Client: The target is UPF0125 protein CO611_07450, from Xanthomonadaceae.

Target sequence: MKIEMLAVWPERVQSQTLTLADGATVADALAASTLARDFPLAGMAIFGKRVTETTVLHEGDRLELLRALLADPKQSRRKRAEAAQAEKTAKNKDRR

Starting minibinder: SLSLEEKKEKLMEIAEEYKERLKKAKSQKEREEAFEEFEEELLEVIESLSDEEYDKVLEFLEEEARKRGLVPQENPVNQLMYMVVRELLQ

Backbone model:
Amino acid sequence: MKIEMLAVWPERVQSQTLTLADGATVADALAASTLARDFPLAGMAIFGKRVTETTVLHEGDRLELLRALLADPKQSRRKRAEAAQAEKTAKNKDRR
Amino acid sequence: SLSLEEKKEKLMEIAEEYKERLKKAKSQKEREEAFEEFEEELLEVIESLSDEEYDKVLEFLEEEARKRGLVPQENPVNQLMYMVVRELLQ
């Protein structure tokens, strides 16, 4: 069977057509793919629904690879300030 | 100052401009520059949102993604970027 794999970057989409055995899973597609090798994978979807590695694929499926983007810049600044404070506190406590 | 509805409209306008720039880009450098400007313009609007307005904007964008058959993203920047990039695929 043939499926399409999409790697979704902030500024581009890369695609690869994969030929897999009937009944292959998302895990099989990931193992066969060159796009997935260098992609910082955080999630996957087929036609707008999240899937897992055990999901069975079908002819014509479009498997989207999703990455974690940075948090909202507004929330990211607040989270970075909180994380920096927590790390500072943890280092003092850890005492290496 | 802009109303909540005007801020939503501004966000969608920024996303449309980003989409047009990506269509015209001829190099990875040009695409990266387009994303940087898109993110900067979005940041200005997003930073102007109250906490309540921010939540309403995220709900609005999640509904727009659902209507398009797209997985909702965790924040407005990611959501708008994802919607733009997916539209280029089509």

Consultant: All structures and binding outcomes here are computed predictions, not measurements.

Client: The first round changes binder Val85 to Ala. What happens?

Consultant: Val85, in helix 4, rests against target Glu11, Arg12 and Val13. The substitution is predicted to weaken binding, so the starting design stays. No reliable bound arrangement emerges, but alanine probably fills too little of the space that valine's branched side chain occupies.

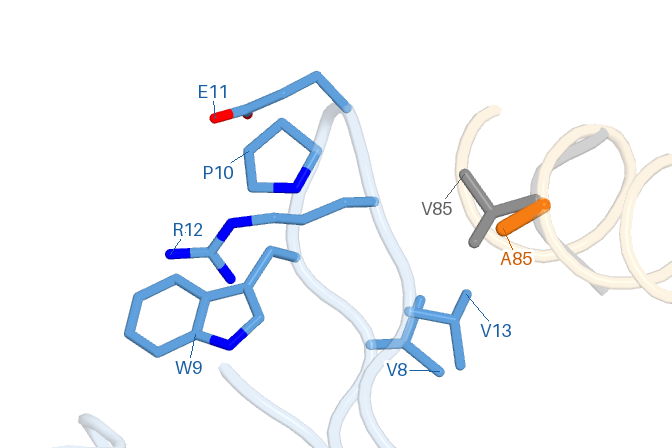
Binder Val85 to Ala beside target Val8 through Val13, with the old side chain gray, the new one orange and target residues blue. These views use one predicted model apiece and draw its polar contacts as dashes; the description keeps to bonds found in a majority of the models.

Client: What about binder Gln28 to Tyr?

Consultant: Gln28, in helix 2, hydrogen-bonds to target Glu11. The variant scores below the starting design and is dropped. Its placement is uncertain; a rigid aromatic ring may be unable to reproduce the bond made by a flexible amide.

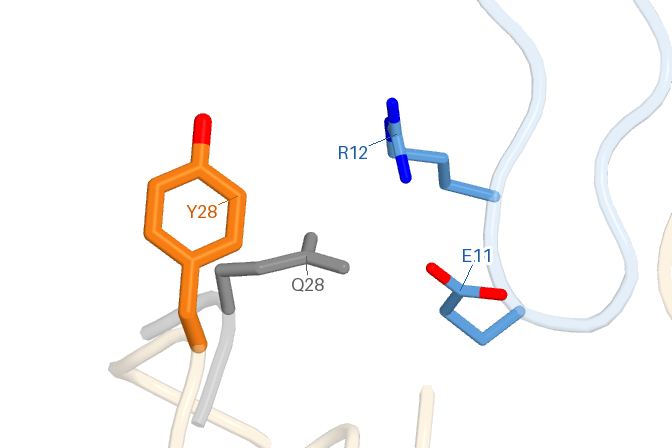
Binder Gln28 to Tyr, overlaid on the earlier design's pose, near target Glu11 and Arg12.

Client: And binder Leu43 to Pro?

Consultant: Leu43, also in helix 2, lies against target Pro73. Proline is predicted to be tolerated, with no clear gain, so leucine stays. The new residue only grazes Pro73, while binder Val77 picks up target Asp72 and binder Val85 loses target Val13. Proline usually strains a helix, but these shifts may balance out.

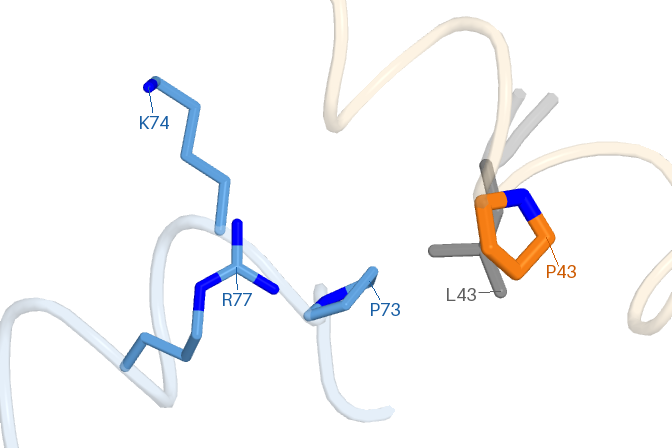
Binder Leu43 to Pro near target Pro73, Lys74 and Arg77.

Client: How does the binder fare with Leu49 to Met and Arg86 to Ala together?

Consultant: Leu49, in a loop, hydrogen-bonds through its backbone to target Lys74. Arg86, in helix 4, lies against target Glu64 and forms a salt bridge with it, but also sits near the like-charged target Arg62. The pair is computed to be unfavorable against the starting design and is discarded. There is no dependable model of the complex. Losing the long side chain at 86 could matter, though this round cannot separate the two substitutions.

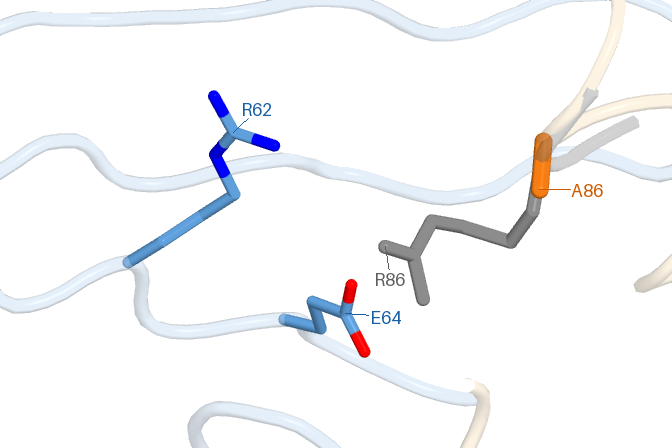
Binder Arg86 to Ala near target Arg62 and Glu64.

Client: What comes of Leu22 to Phe with Asn75 to Ile in the binder?

Consultant: Leu22, in helix 1, touches target Glu11, and the loop residue Asn75 touches target Asp72. This variant is expected to be a much weaker binder than the starting design, and neither change is kept. It cannot be placed with confidence. Extra bulk at 22 or the loss of a polar group at 75 could be responsible.

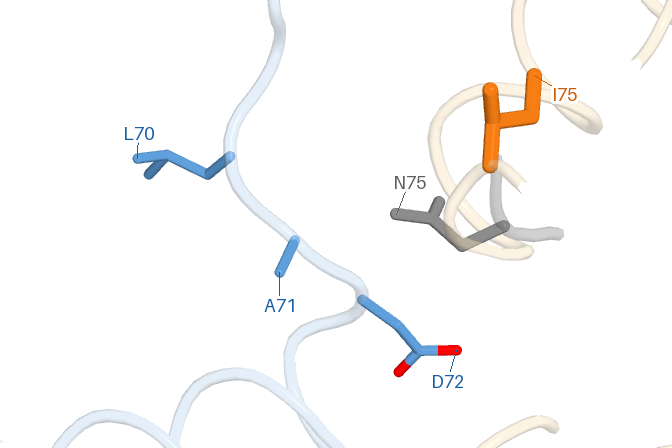
Binder Asn75 to Ile, overlaid on the earlier design's pose, near target Leu70, Ala71 and Asp72.

Client: Suppose the only change is binder Leu49 to Glu?

Consultant: Leu49 offers that backbone hydrogen bond to target Lys74. Glutamate is predicted to be damaging, so the starting design stands. An acid near a lysine sounds attractive, but the original contact does not use the side chain. Leucine may help hold the loop in shape, although no trustworthy pose is available to support that.

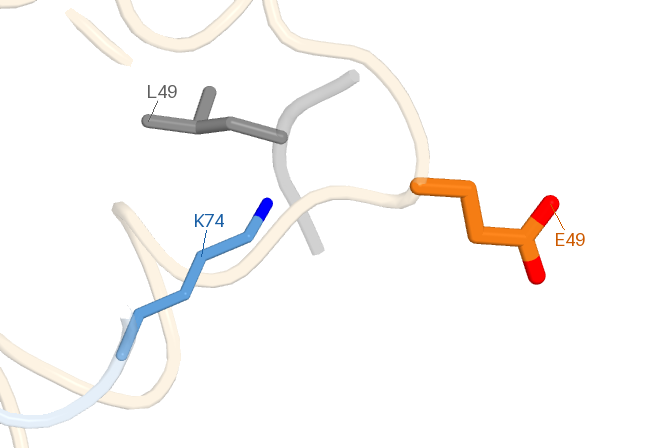
Binder Leu49 to Glu, overlaid on the earlier design's pose, near target Lys74.

Client: Next come binder Met81 to Tyr and Tyr82 to His. How do they do?

Consultant: Both are in helix 4. Met81 touches target Pro10, while Tyr82 lies against target Val8 and Leu66 and hydrogen-bonds to Glu64. Together they score below the starting design and are set aside, with the binding geometry unresolved. Histidine may lack the reach for tyrosine's two roles, or the ring at 81 may crowd Pro10.

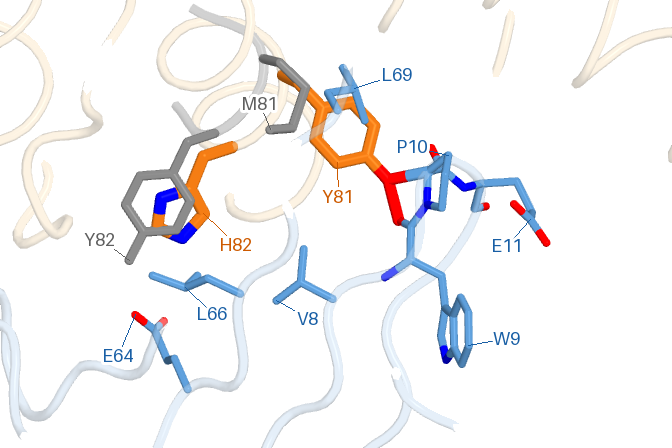
Binder Met81 to Tyr and Tyr82 to His near target Val8, Pro10, Glu64 and Leu66.

Client: What does binder Arg86 to Met do?

Consultant: Arg86 pairs with target Glu64 while sitting close to target Arg62. Methionine is predicted to strengthen binding, making this the best design so far. It keeps contact with Glu64 without the salt bridge; binder Val71 gains target Ala45, and binder Val85 loses target Arg12. A long, neutral side chain plausibly preserves packing while removing repulsion from Arg62.

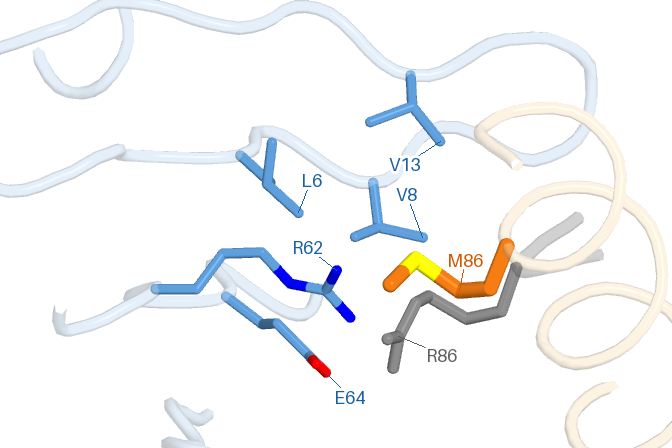
Binder Arg86 to Met among target Leu6, Val8, Val13, Arg62 and Glu64.

Client: With Met86 carried forward, what about binder Leu70 to Ile?

Consultant: This loop leucine only brushes target Gly48 and Glu64. The substitution is computed to be unfavorable and is not kept. Isoleucine still skims Gly48, but binder Met86 loses its contact with Glu64. Branching closer to the backbone may shift the loop and disturb neighboring packing.

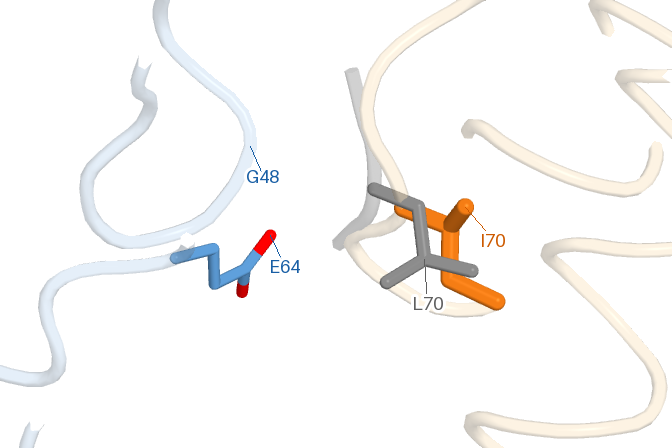
Binder Leu70 to Ile near target Gly48 and Glu64.

Client: And binder Met86 to Ala?

Consultant: Met86 leans on target Glu64. Alanine scores far below the best design so far, so methionine stays. No convincing complex is predicted. Since both residues are neutral, removing arginine's charge is apparently not enough: the position also seems to need a side chain that reaches the target.

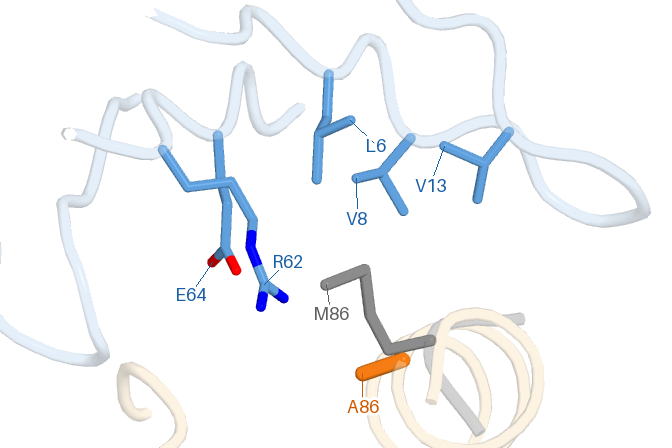
Binder Met86 to Ala among target Leu6, Val8, Val13, Arg62 and Glu64.

Client: How about binder Tyr18 to Trp?

Consultant: Tyr18, in helix 1, hydrogen-bonds to the backbone of target Pro10. Tryptophan is predicted to weaken binding greatly and is rejected. It makes only glancing contact with target Pro10 and Glu11, and the hydrogen bond disappears. The position of tyrosine's hydroxyl probably matters more here than aromatic surface.

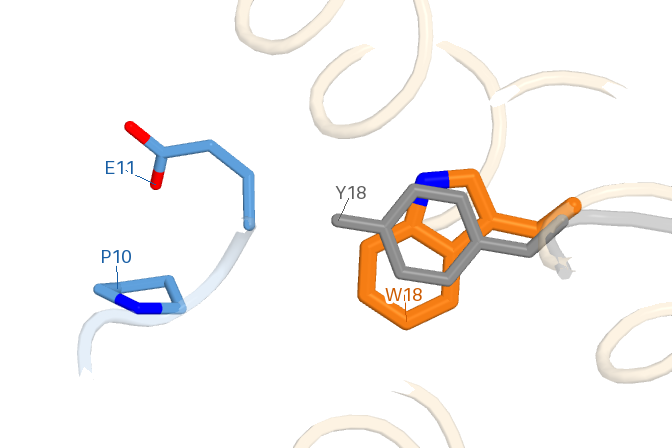
Binder Tyr18 to Trp near target Pro10 and Glu11.

Client: What follows from binder Asp51 to Leu?

Consultant: Asp51, in helix 3, touches target Arg78 and forms a salt bridge with it. The variant scores about level with the best design so far, and aspartate stays. Leucine lies against target Lys74 and Arg78, and binder Glu47 gains a backbone hydrogen bond to Lys74. Lysine and arginine have long hydrocarbon stems, so packing there may offset the lost charge pair.

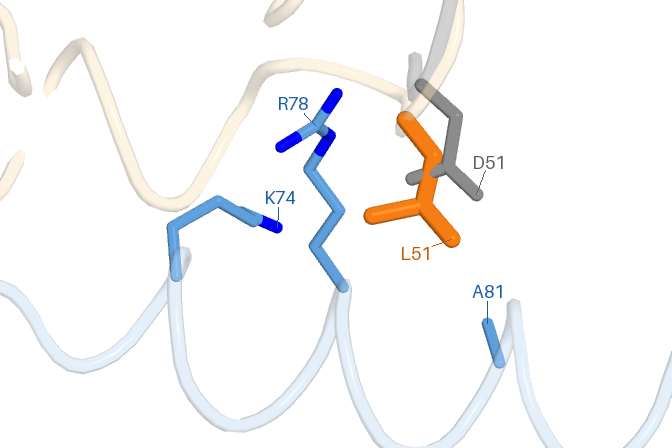
Binder Asp51 to Leu near target Lys74, Arg78 and Ala81.

Client: The next round combines binder Arg66 to Lys and Leu89 to Lys. What is predicted?

Consultant: Arg66, in helix 3, has no consistent target contact; Leu89, in helix 4, touches target Leu6 and Val13. The pair is predicted to be advantageous, and both join Met86. Lys89 keeps the Val13 contact and forms a salt bridge with target Glu4, while Lys66 still has no steady partner. Binder Glu74 also pairs with target Lys79, and binder Met86 reaches Leu6. Lys89 is the likelier contributor, offering both a nonpolar stem and a charged tip, but neither substitution is tested alone.

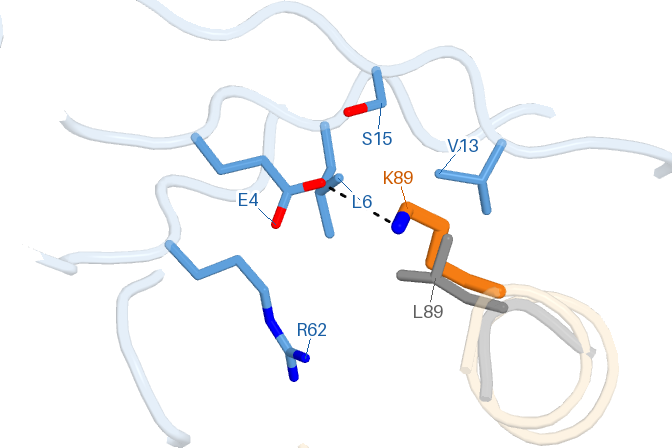
Binder Leu89 to Lys near target Glu4, Leu6 and Val13.

Client: What about binder Val71 to Gln with Asn75 to Leu?

Consultant: Both sit in the loop before helix 4. Val71 nestles against target Ala45, Gly48, Lys49 and Arg50. Asn75 now touches target Asp72 and Gln75, hydrogen-bonding to that glutamine and to the backbone of target Leu70. The combination is computed to be strongly unfavorable and is dropped. Its pose is uncertain, but leucine cannot make asparagine's side-chain hydrogen bonds, and glutamine may fit valine's niche poorly. Either could account for the loss.

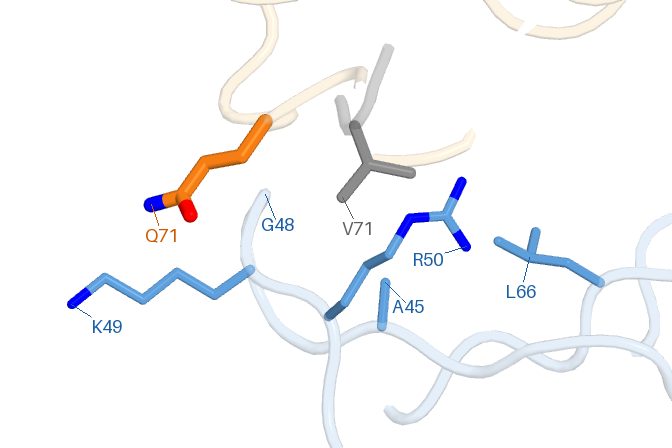
Binder Val71 to Gln, overlaid on the earlier design's pose, near target Ala45, Gly48, Lys49 and Arg50.

Client: And binder Gly69 to Thr?

Consultant: Gly69, in the same loop, shares a backbone-to-backbone hydrogen bond with target Gly48. Threonine is predicted to be very damaging, so glycine stays. That bond survives, but distant contacts shift. Binder Leu43 and Ile46 gain target Pro73, and binder Glu47 trades its salt bridge from target Arg77 to Arg80. Binder Gln28 and Leu49 lose hydrogen bonds to target Arg12 and Lys74, respectively. The local contacts do not explain the loss; perhaps glycine permits a backbone shape that threonine resists.

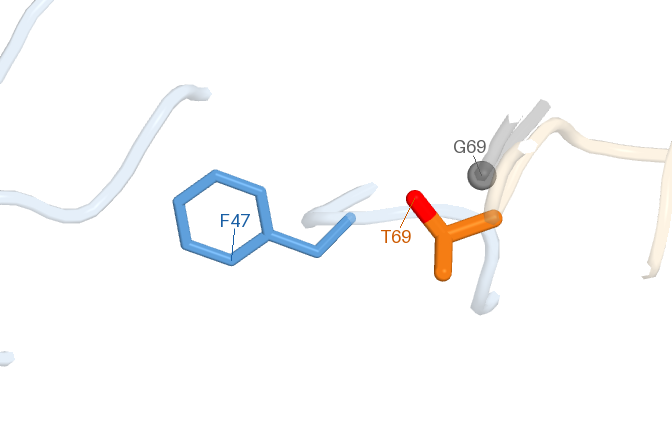
Binder Gly69 to Thr near target Phe47.

Client: How does binder Met81 to Ser fare?

Consultant: Met81 rests on target Pro10. The serine variant is expected to be a stronger binder and becomes the best design so far. Serine still touches Pro10, while binder Gln28 and Leu43 gain packing against target Arg12 and Pro73. Binder Phe35, Asp55 and Glu74 lose contacts with target Leu70, Arg78 and Gln75, respectively. This mixed exchange gives no clear explanation, though a smaller residue may let the surfaces settle together more easily.

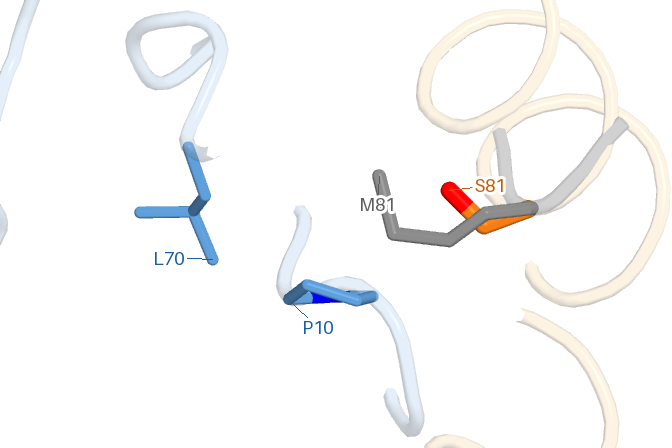
Binder Met81 to Ser near target Pro10 and Leu70.

Client: With Ser81 in place, what does binder Val85 to Gly do?

Consultant: Val85 again contacts target Glu11, Arg12 and Val13. Glycine scores far below the best design so far and is discarded. It hardly reaches Val13. Binder Lys89 gains target Leu6, but binder Leu22, Gln28 and Ser81 lose their packing against target Glu11, Arg12 and Pro10. Removing the side chain probably leaves a gap and may also loosen the helix.

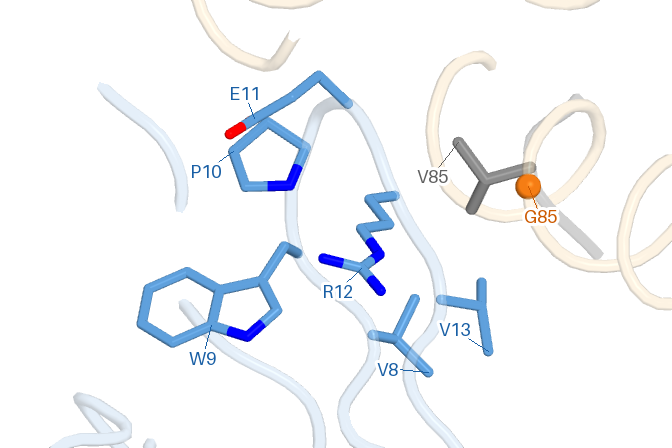
Binder Val85 to Gly beside target Val8 through Val13.

Client: And binder Val85 to Ile?

Consultant: Valine starts from those same contacts with target Glu11, Arg12 and Val13. Isoleucine is predicted to weaken binding, so valine stays. The larger residue keeps them and adds target Val8 and Pro10, yet binder Leu22 loses Glu11 and binder Gln28 loses its hydrogen bond to Arg12. The extra carbon may nudge the target loop away from its other partners. Taken with alanine and glycine, this suggests a site sized for valine.

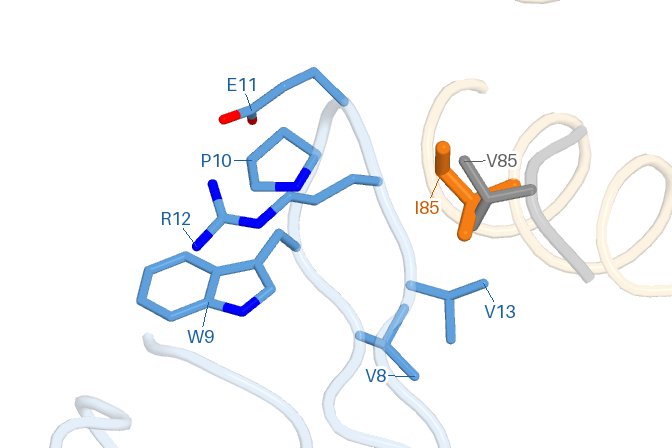
Binder Val85 to Ile beside target Val8 through Val13.

Client: Which design is best overall?

Consultant: The binder carrying Arg66 to Lys, Met81 to Ser, Arg86 to Met and Leu89 to Lys. It scores far above the starting design, and its interface is predicted with confidence.

Final sequence: SLSLEEKKEKLMEIAEEYKERLKKAKSQKEREEAFEEFEEELLEVIESLSDEEYDKVLEFLEEEAKKRGLVPQENPVNQLSYMVVMELKQ

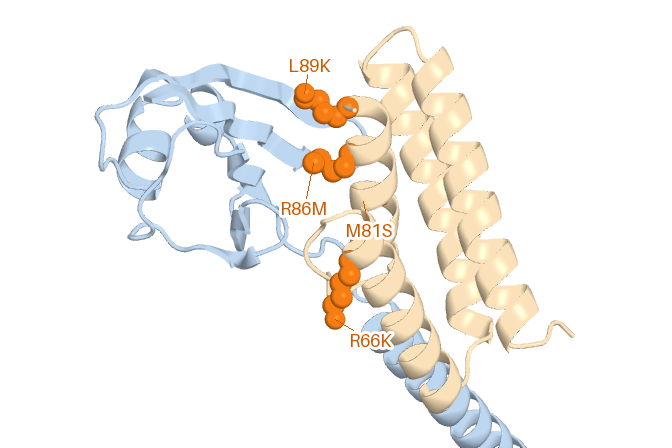
The whole final complex, with the target pale blue, the binder pale orange and side chains that differ from the start as orange spheres.

Client: So what does this target want from a binder?

Consultant: The predictions favor a closely fitted helix 4 against the target's strands and its Pro10 loop. On the binder, that means a small serine at 81, valine at 85 and a long, neutral methionine at 86, which reaches target Leu6, Val8 and Glu64. Binder Tyr82 supplies both packing and a hydrogen bond, and Lys89 pairs with target Glu4, though the evidence for these two comes from paired substitutions.

Around that helix, they favor keeping the binder's hydrogen-bonding Tyr18 and Gln28, facing target Pro10 through Arg12, and its loop residues Leu49, Gly69 and Leu70. Compact Val71 and polar Asn75 also look worth keeping, although neither is changed alone. Binder positions 43 and 51 appear more forgiving.

The predictions argue against shrinking or enlarging binder Val85, putting a short or positively charged side chain at 86, replacing Tyr18 or Gln28 with bulkier aromatics, and adding branching next to the backbone at 69 or 70. An added contact seems to help only when the rest of the interface can accommodate it.